Interviewer: How does an antibody hold a surface where greasy leucines lie among charged arginines and glutamates? That is the problem posed by a helix and neighbouring strands of this DUF3363 domain-containing protein from Alphaproteobacteria.

The target is: MSTLGEQLASETGLPHSPAQAGEHVAGVYRRQLTLSSGRFAMIEGLTPDGGLGFQLVPWSREIERKLGQHISGVARAGGGIDWSLGRKRDLGI

The starting Fv, numbered sequentially along each chain, is: VH: QVQLVQSGAEVKKPGASVKVSCKGSGYTFTFFSIHWVRQAPGQRLEWIGEIDAQNGNTRYNQKFKGRVTLTVDISASTAYMELSSLRSEDTAVYYCARDNGPFGILDIWGQGTLVTVSS VL: DVVMTQSPLSLPVTPGEPASISCRSSQSVVKSYGYPYLNWYLQKPGQSPQLLIYGISNRASGVPDRFSGSGSGTDFTLKISRVEAEDVGVYYCMQTLQYPFTFGQGTKVEIK

Co-folded model of the target and the binder:
Amino acid sequence: MSTLGEQLASETGLPHSPAQAGEHVAGVYRRQLTLSSGRFAMIEGLTPDGGLGFQLVPWSREIERKLGQHISGVARAGGGIDWSLGRKRDLGI
Amino acid sequence: QVQLVQSGAEVKKPGASVKVSCKGSGYTFTFFSIHWVRQAPGQRLEWIGEIDAQNGNTRYNQKFKGRVTLTVDISASTAYMELSSLRSEDTAVYYCARDNGPFGILDIWGQGTLVTVSS
Amino acid sequence: DVVMTQSPLSLPVTPGEPASISCRSSQSVVKSYGYPYLNWYLQKPGQSPQLLIYGISNRASGVPDRFSGSGSGTDFTLKISRVEAEDVGVYYCMQTLQYPFTFGQGTKVEIK
């Protein structure tokens, strides 16, 4: 997880902001990445300083049909996400 | 060092197909998506679609409904755009571009491929 | 489709003076969490487009600090604090929030 996030950050020039247990994860689910270590979702995000970045989180079936959409949830201990599905990408408030 | 190199200019007749290649080098090809954008003479840039280089997932501008196909060959670090049923209004320079992040940031562009459709 | 409207479409400038280009979207391209889906490109004569500004205000690598971007919601501005001869070309804004991704008409900047 962190090694792939470090490789992506190095190549893109954008920071990886891993979520700790209990932290909020929100952004556009842009890509699924499949590795020998598992499947991951790449979530667009803002860094704490307001810059552009991304988060890699474990993929789950709950988000199978959410590619390209804004999704949000809360990170669990052990790496999973409690997704709060139903938010639409184009709600710009 | 990081670059996208496209195939050469094409001259086609109406009704034919064209396939343009875009070879990436100097970076991890499967980490990025490839977008295709065209520019007809004197016109604005027009987004055609995108393909995820790892898994082949695509998204298309519906304007090109059923005429465009995007593919990748991971082993060759190459993306392809095929446009079928060509018309004279498809005459344009076709660009590939790398998405440098999750926000549609097209940071590296190919040199462009002129496709001319004439009878 | 999200319509991107630039003004002016033609911008003759005197070297050393500032320039300002407006881009307006038909609907917001900034989400409630501040996700900035607005980028700027320059296409110099005879060249491919090149990235200038991403995420409204972030300069791409190698872009001089005389270029700056700002805006929110539906209204965005690209500024050149002191135009140089190498800045001529067509400037495009692009939104990447909603498919299909769309560009503005372009603003042609040229030396008068």

Designer: Every structure and outcome here is a computed prediction, with nothing measured experimentally.

Interviewer: The first step is light Y99F in CDR-L3, where tyrosine grazes target R30. True or false: predicted binding about equals the start's?

Designer: True. Phenylalanine makes no lasting contact, so the hydroxyl seems dispensable. The starting design stays.

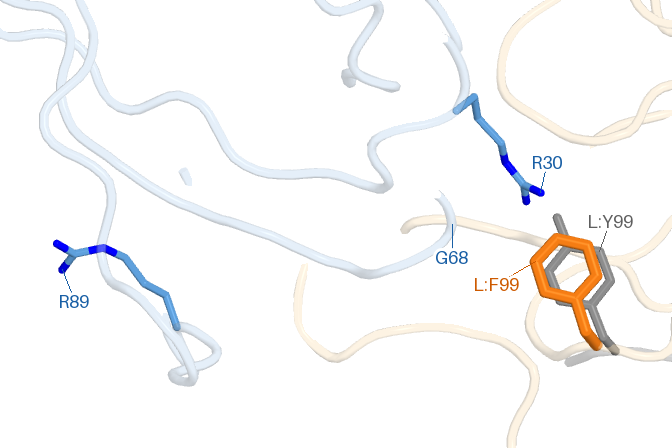
Light Y99F near target R30, with the old side chain gray, the new orange and target residues blue. These views use one predicted model apiece and draw its polar contacts as dashes; the text follows the consensus of the predictions, so the two can differ.

Interviewer: In CDR-H3, heavy N100 rests against target T12 and hydrogen-bonds to its backbone. How does N100T affect recognition?

Designer: Predicted recognition improves greatly, making this the best design so far. Threonine keeps the packing without the bond, and light Y35 gains contacts with target E44 and L46. The branched side chain may steady the loop.

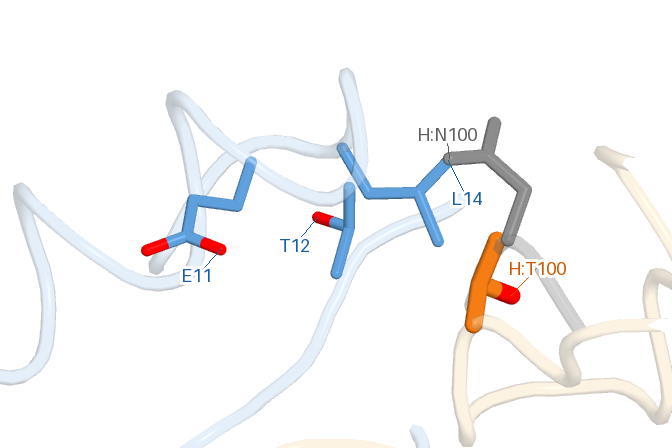
Heavy N100T near target E11, T12 and L14.

Interviewer: What's the verdict on heavy F31H in CDR-H1? The phenylalanine lies against target helix residues L4, Q7 and L8.

Designer: Unfavorable: weaker predicted binding. Histidine keeps L8 and bonds to target E11, but loses L4 and Q7. A polar ring may suit these leucines poorly.

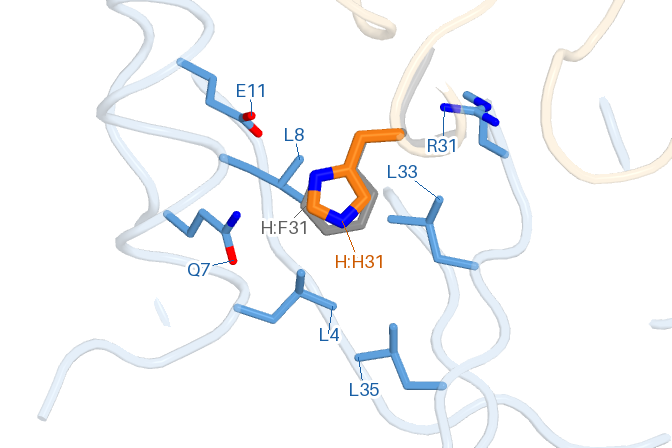
Heavy F31H near target L4, Q7, L8 and E11.

Interviewer: Heavy F32 touches target E11 and T12, while light Y35, in CDR-L1, meets target G27, E44 and L46. Does heavy F32L with light Y35F enhance predicted affinity?

Designer: No, it falls sharply. No reliable pose emerges to explain why, and neither change can be blamed alone.

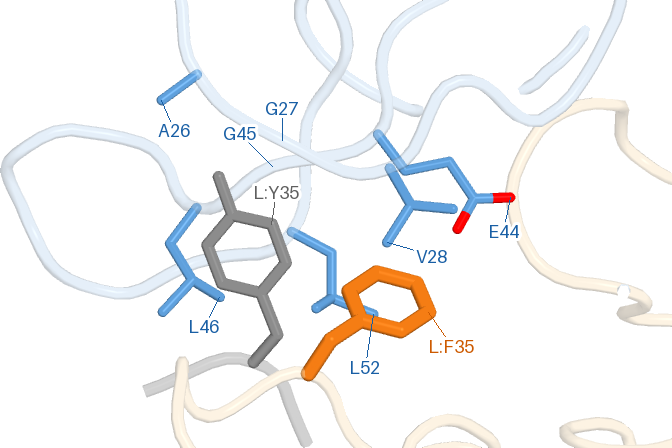
Light Y35F near target G27, E44 and L46.

Interviewer: Does heavy F32P alone, replacing that ring against target E11 and T12, weaken or strengthen the modelled grip?

Designer: It weakens it greatly. Proline only brushes target R31, and heavy T28 and R98 lose hydrogen bonds to the helix. The ring probably helps seat CDR-H1 there.

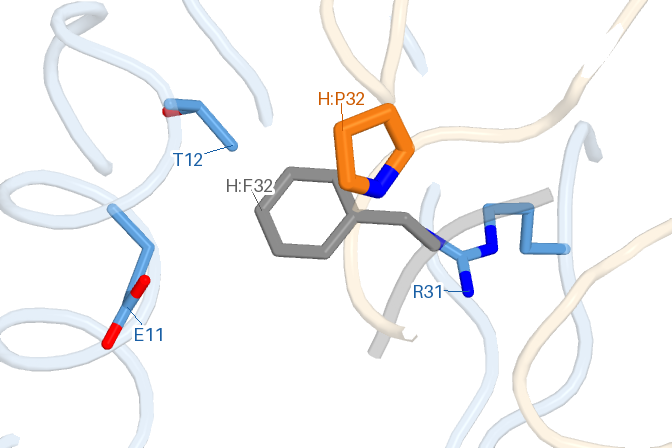
Heavy F32P near target E11, T12 and R31.

Interviewer: Heavy P102 in CDR-H3 nestles against target L14, M42 and F54, and light T96 in CDR-L3 skims target R30. Does heavy P102A with light T96S hurt?

Designer: Yes, predicted binding suffers badly, with no dependable pose. Losing proline's rigidity and nonpolar contact could be responsible, though the pairing leaves that uncertain.

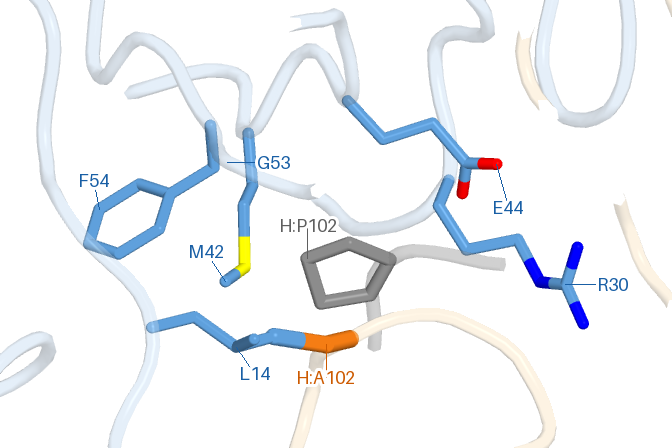
Heavy P102A near target L14, M42 and F54.

Interviewer: Next come heavy S33T and R98I. S33 in CDR-H1 grazes target R31, and R98 in CDR-H3 bonds to target E11's backbone. True or false: predicted binding matches the best design so far?

Designer: False; it is far worse. The lost arginine bond might matter, but the pose is too uncertain to tell.

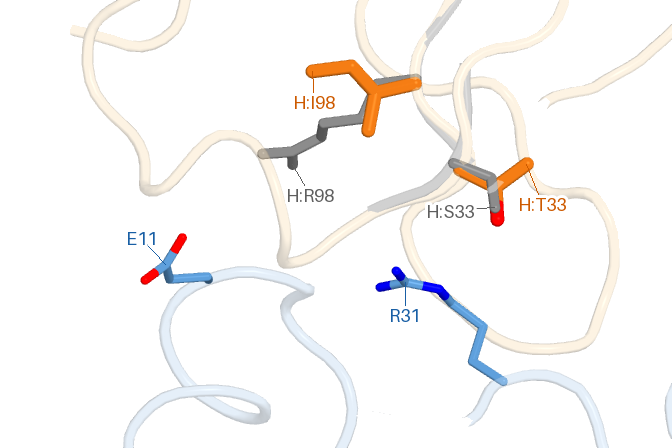
Heavy R98I and S33T laid onto the earlier design's pose, near target E11 and R31.

Interviewer: Heavy D107 in CDR-H3 just reaches target T12, and light K31 in CDR-L1 has no stable contact. What do heavy D107L and light K31N do to recognition?

Designer: It is predicted to improve, and both carry forward. Leucine settles against T12, while asparagine brushes target V28. Leucine may suit threonine's methyl group better than a carboxylate does, but neither change is isolated.

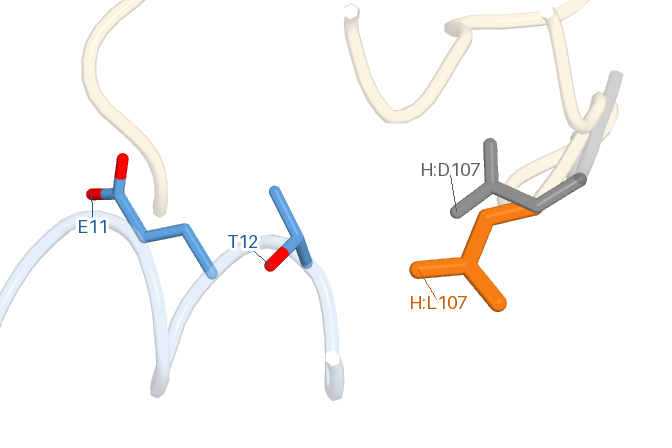
Heavy D107L near target E11 and T12.

Interviewer: Light Y35 spans target G27 and E44 through L46, bonding to A26's backbone, while light Y37 bonds to target E44. Your verdict on Y35I with Y37N?

Designer: Much weaker predicted binding. Isoleucine keeps only G45 and L46, and asparagine loses steady contact. The shorter side chains probably cannot bridge these strands.

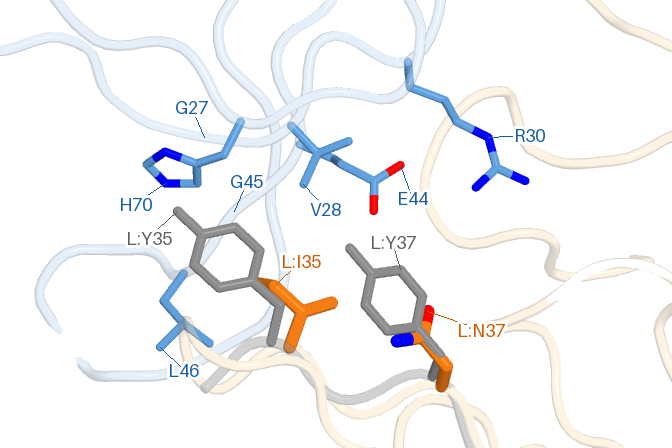
Light Y35I and Y37N near target G27, E44, G45 and L46.

Interviewer: Heavy F31 now touches target L33 and L35 as well as the helix, and heavy T100 meets target T12. Does F31L with T100N raise expected affinity?

Designer: No, it drops. Leucine packs against only target L4 and L8, while asparagine regains its bond to T12's backbone. Undoing the earlier threonine gain could explain this without implicating leucine.

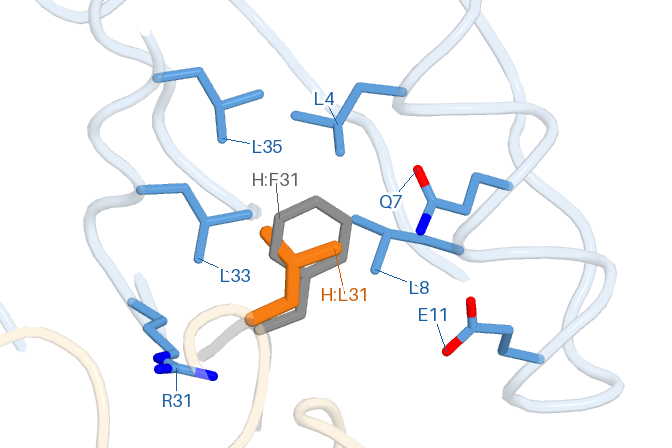
Heavy F31L near target L4, L8, L33 and L35.

Interviewer: Heavy F103 in CDR-H3 leans on target E44 and L52. Does F103Y loosen or tighten the modelled grip?

Designer: Neither, so phenylalanine stays. Tyrosine adds bonds to the backbone of target G45 and G53, which perhaps only repay the cost of stripping water from its hydroxyl.

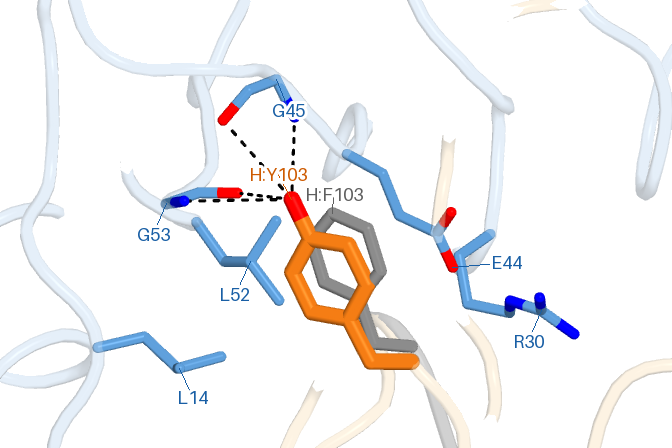
Heavy F103Y near target E44, G45, L52 and G53.

Interviewer: Heavy R98 holds target E11's backbone, and light Y35 covers the strands around target G27 and G45. Does heavy R98E with light Y35R do harm?

Designer: Yes, predicted binding is far weaker. Glutamate hardly reaches E11 and may be repelled by it. Arginine keeps the bond to target A26 but packs against only L46. Either loss could contribute.

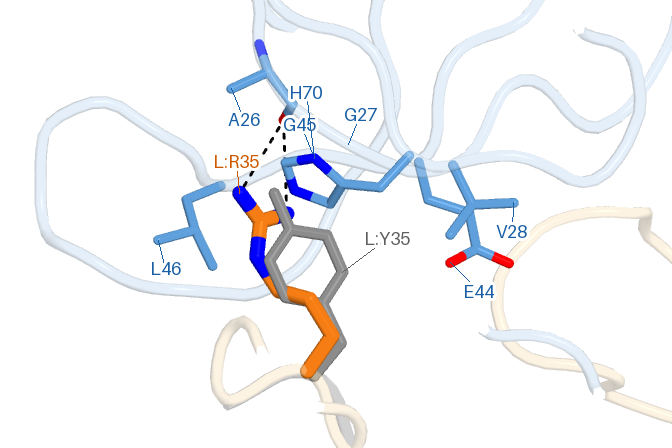
Light Y35R near target A26, G27 and L46.

Interviewer: Heavy G101 in CDR-H3 lightly touches target R30 and R31. True or false: G101W leaves predicted binding about the same?

Designer: False; it is much worse. Tryptophan reaches target L8, T12, M42 and F54, but heavy F32, Q54 and P102 each lose a contact. Its bulk probably disturbs the surrounding fit.

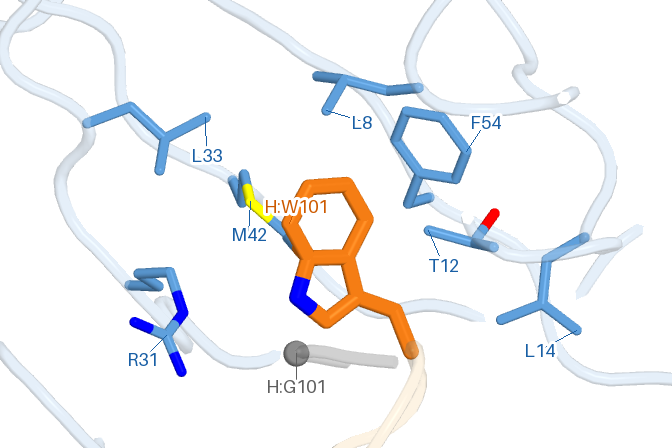
Heavy G101W near target L8, T12, M42 and F54.

Interviewer: How does recognition respond to heavy F32D? The ring still sits against target E11 and T12.

Designer: It suffers severely in the prediction, leaving no trustworthy pose. Aspartate removes the ring and would put negative charge near E11, both plausible costs.

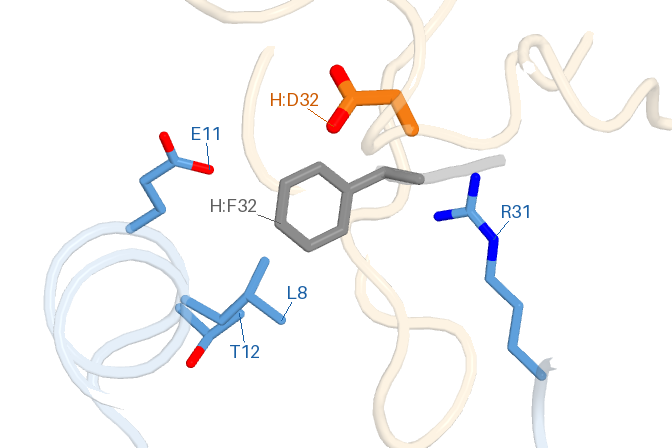
Heavy F32D near target L8, E11 and T12.

Interviewer: Heavy P102 contacts target L14, M42 and F54, and heavy L107 contacts target T12. What's the verdict on P102S with L107G?

Designer: Strongly unfavorable for predicted binding. Serine trades the nonpolar patch for target R30 and E44, and glycine loses T12. A new hydrogen bond to E44 apparently cannot make up for the lost packing.

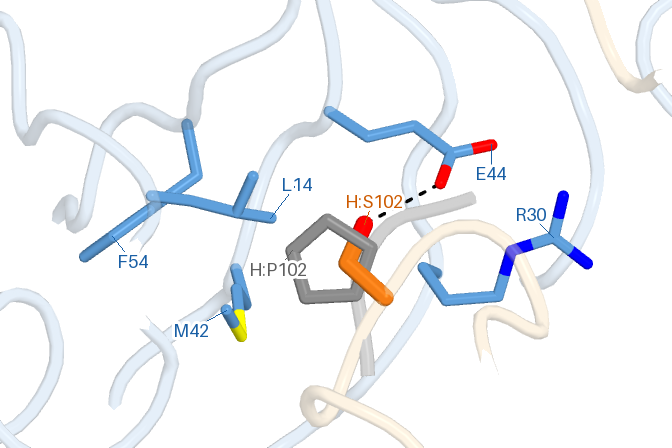
Heavy P102S near target R30, M42, E44 and F54.

Interviewer: Heavy Y27 in CDR-H1 only skims target E11. Does Y27K enhance computed affinity?

Designer: No, it diminishes it. Lysine finds no steady partner, and neighbouring heavy T28 loses bonds to target Q7 and E11. The tyrosine may support the loop's shape.

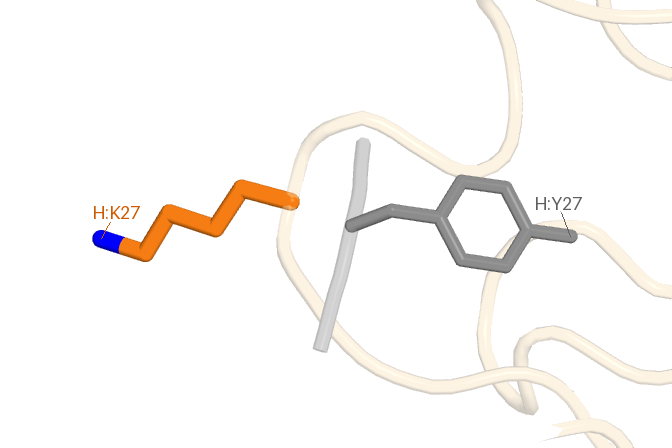
Heavy Y27K, with the old binder laid onto the new pose and no target residue close enough to draw.

Interviewer: Heavy D52 in CDR-H2 forms a salt bridge with target R31, while heavy G104 in CDR-H3 has no lasting contact. Does D52L with G104H weaken or strengthen the modelled grip?

Designer: It strengthens it, giving a new best design so far. Leucine lies along R31, which now pairs with heavy D99, and histidine packs against and hydrogen-bonds to target R30. Engaging both arginines probably helps, though the credit cannot be divided.

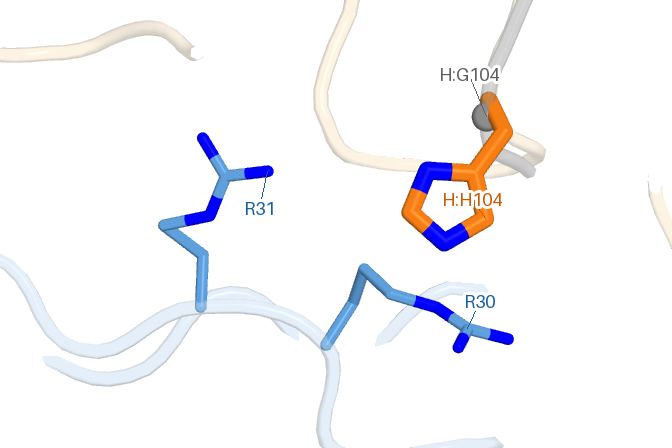
Heavy G104H near target R30 and R31.

Interviewer: Heavy F31 sits among target L4, L8, L33 and L35, and light framework Y54 touches target L14 and L52. Does heavy F31G with light Y54T hurt?

Designer: No, predicted binding is essentially unchanged, and neither is kept. Both new residues merely graze the target, so the contacts don't explain this tolerance.

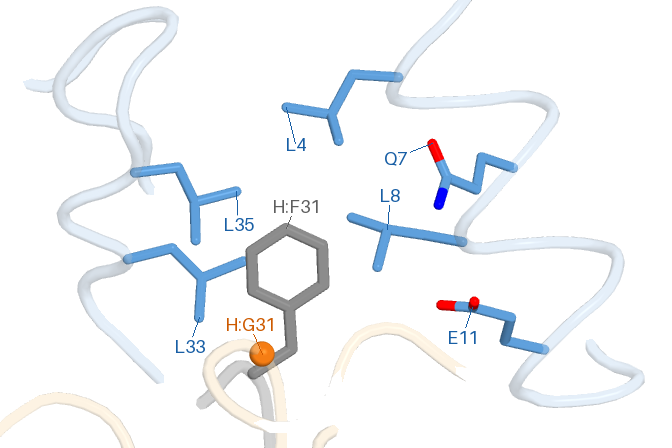
Heavy F31G near target L4, L8, L33 and L35.

Interviewer: Which design comes out best overall?

Designer: The one carrying heavy D52L, N100T, G104H and D107L with light K31N. It is predicted to bind far better than the start, with a confidently modelled interface.

Its sequence is: VH: QVQLVQSGAEVKKPGASVKVSCKGSGYTFTFFSIHWVRQAPGQRLEWIGEILAQNGNTRYNQKFKGRVTLTVDISASTAYMELSSLRSEDTAVYYCARDTGPFHILLIWGQGTLVTVSS VL: DVVMTQSPLSLPVTPGEPASISCRSSQSVVNSYGYPYLNWYLQKPGQSPQLLIYGISNRASGVPDRFSGSGSGTDFTLKISRVEAEDVGVYYCMQTLQYPFTFGQGTKVEIK

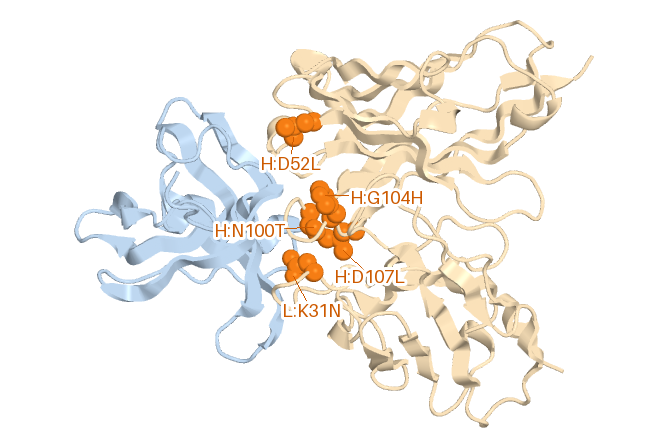
The final complex, with the target pale blue, the binder pale orange and side chains that differ from the start as orange spheres.

Interviewer: So what does this target want from a binder?

Designer: Along the target helix, the predictions favor an aromatic heavy F32 against E11 and T12, with hydrogen bonds from heavy T28 and R98. Beside target T12 they favor threonine at heavy 100, the only gain traced to a single change, and probably leucine at heavy 107.

On the strands, they favor compact, nonpolar heavy P102 against target M42 and F54, either phenylalanine or tyrosine at heavy 103, and tyrosines at light 35 and 37, which bond to target H70 and E44. The target's arginines appear to suit packing combined with a polar partner: heavy H104 for R30, and heavy L52 and D99 for R31. Much of that evidence comes from paired changes.

The predictions argue against proline or aspartate at heavy 32, tryptophan at heavy 101 and lysine at heavy 27. Histidine fares poorly at heavy 31, although glycine there is tolerated alongside light Y54T. Added contacts alone are a poor guide, and the predictions seem to favor side chains that keep the neighbouring loops seated.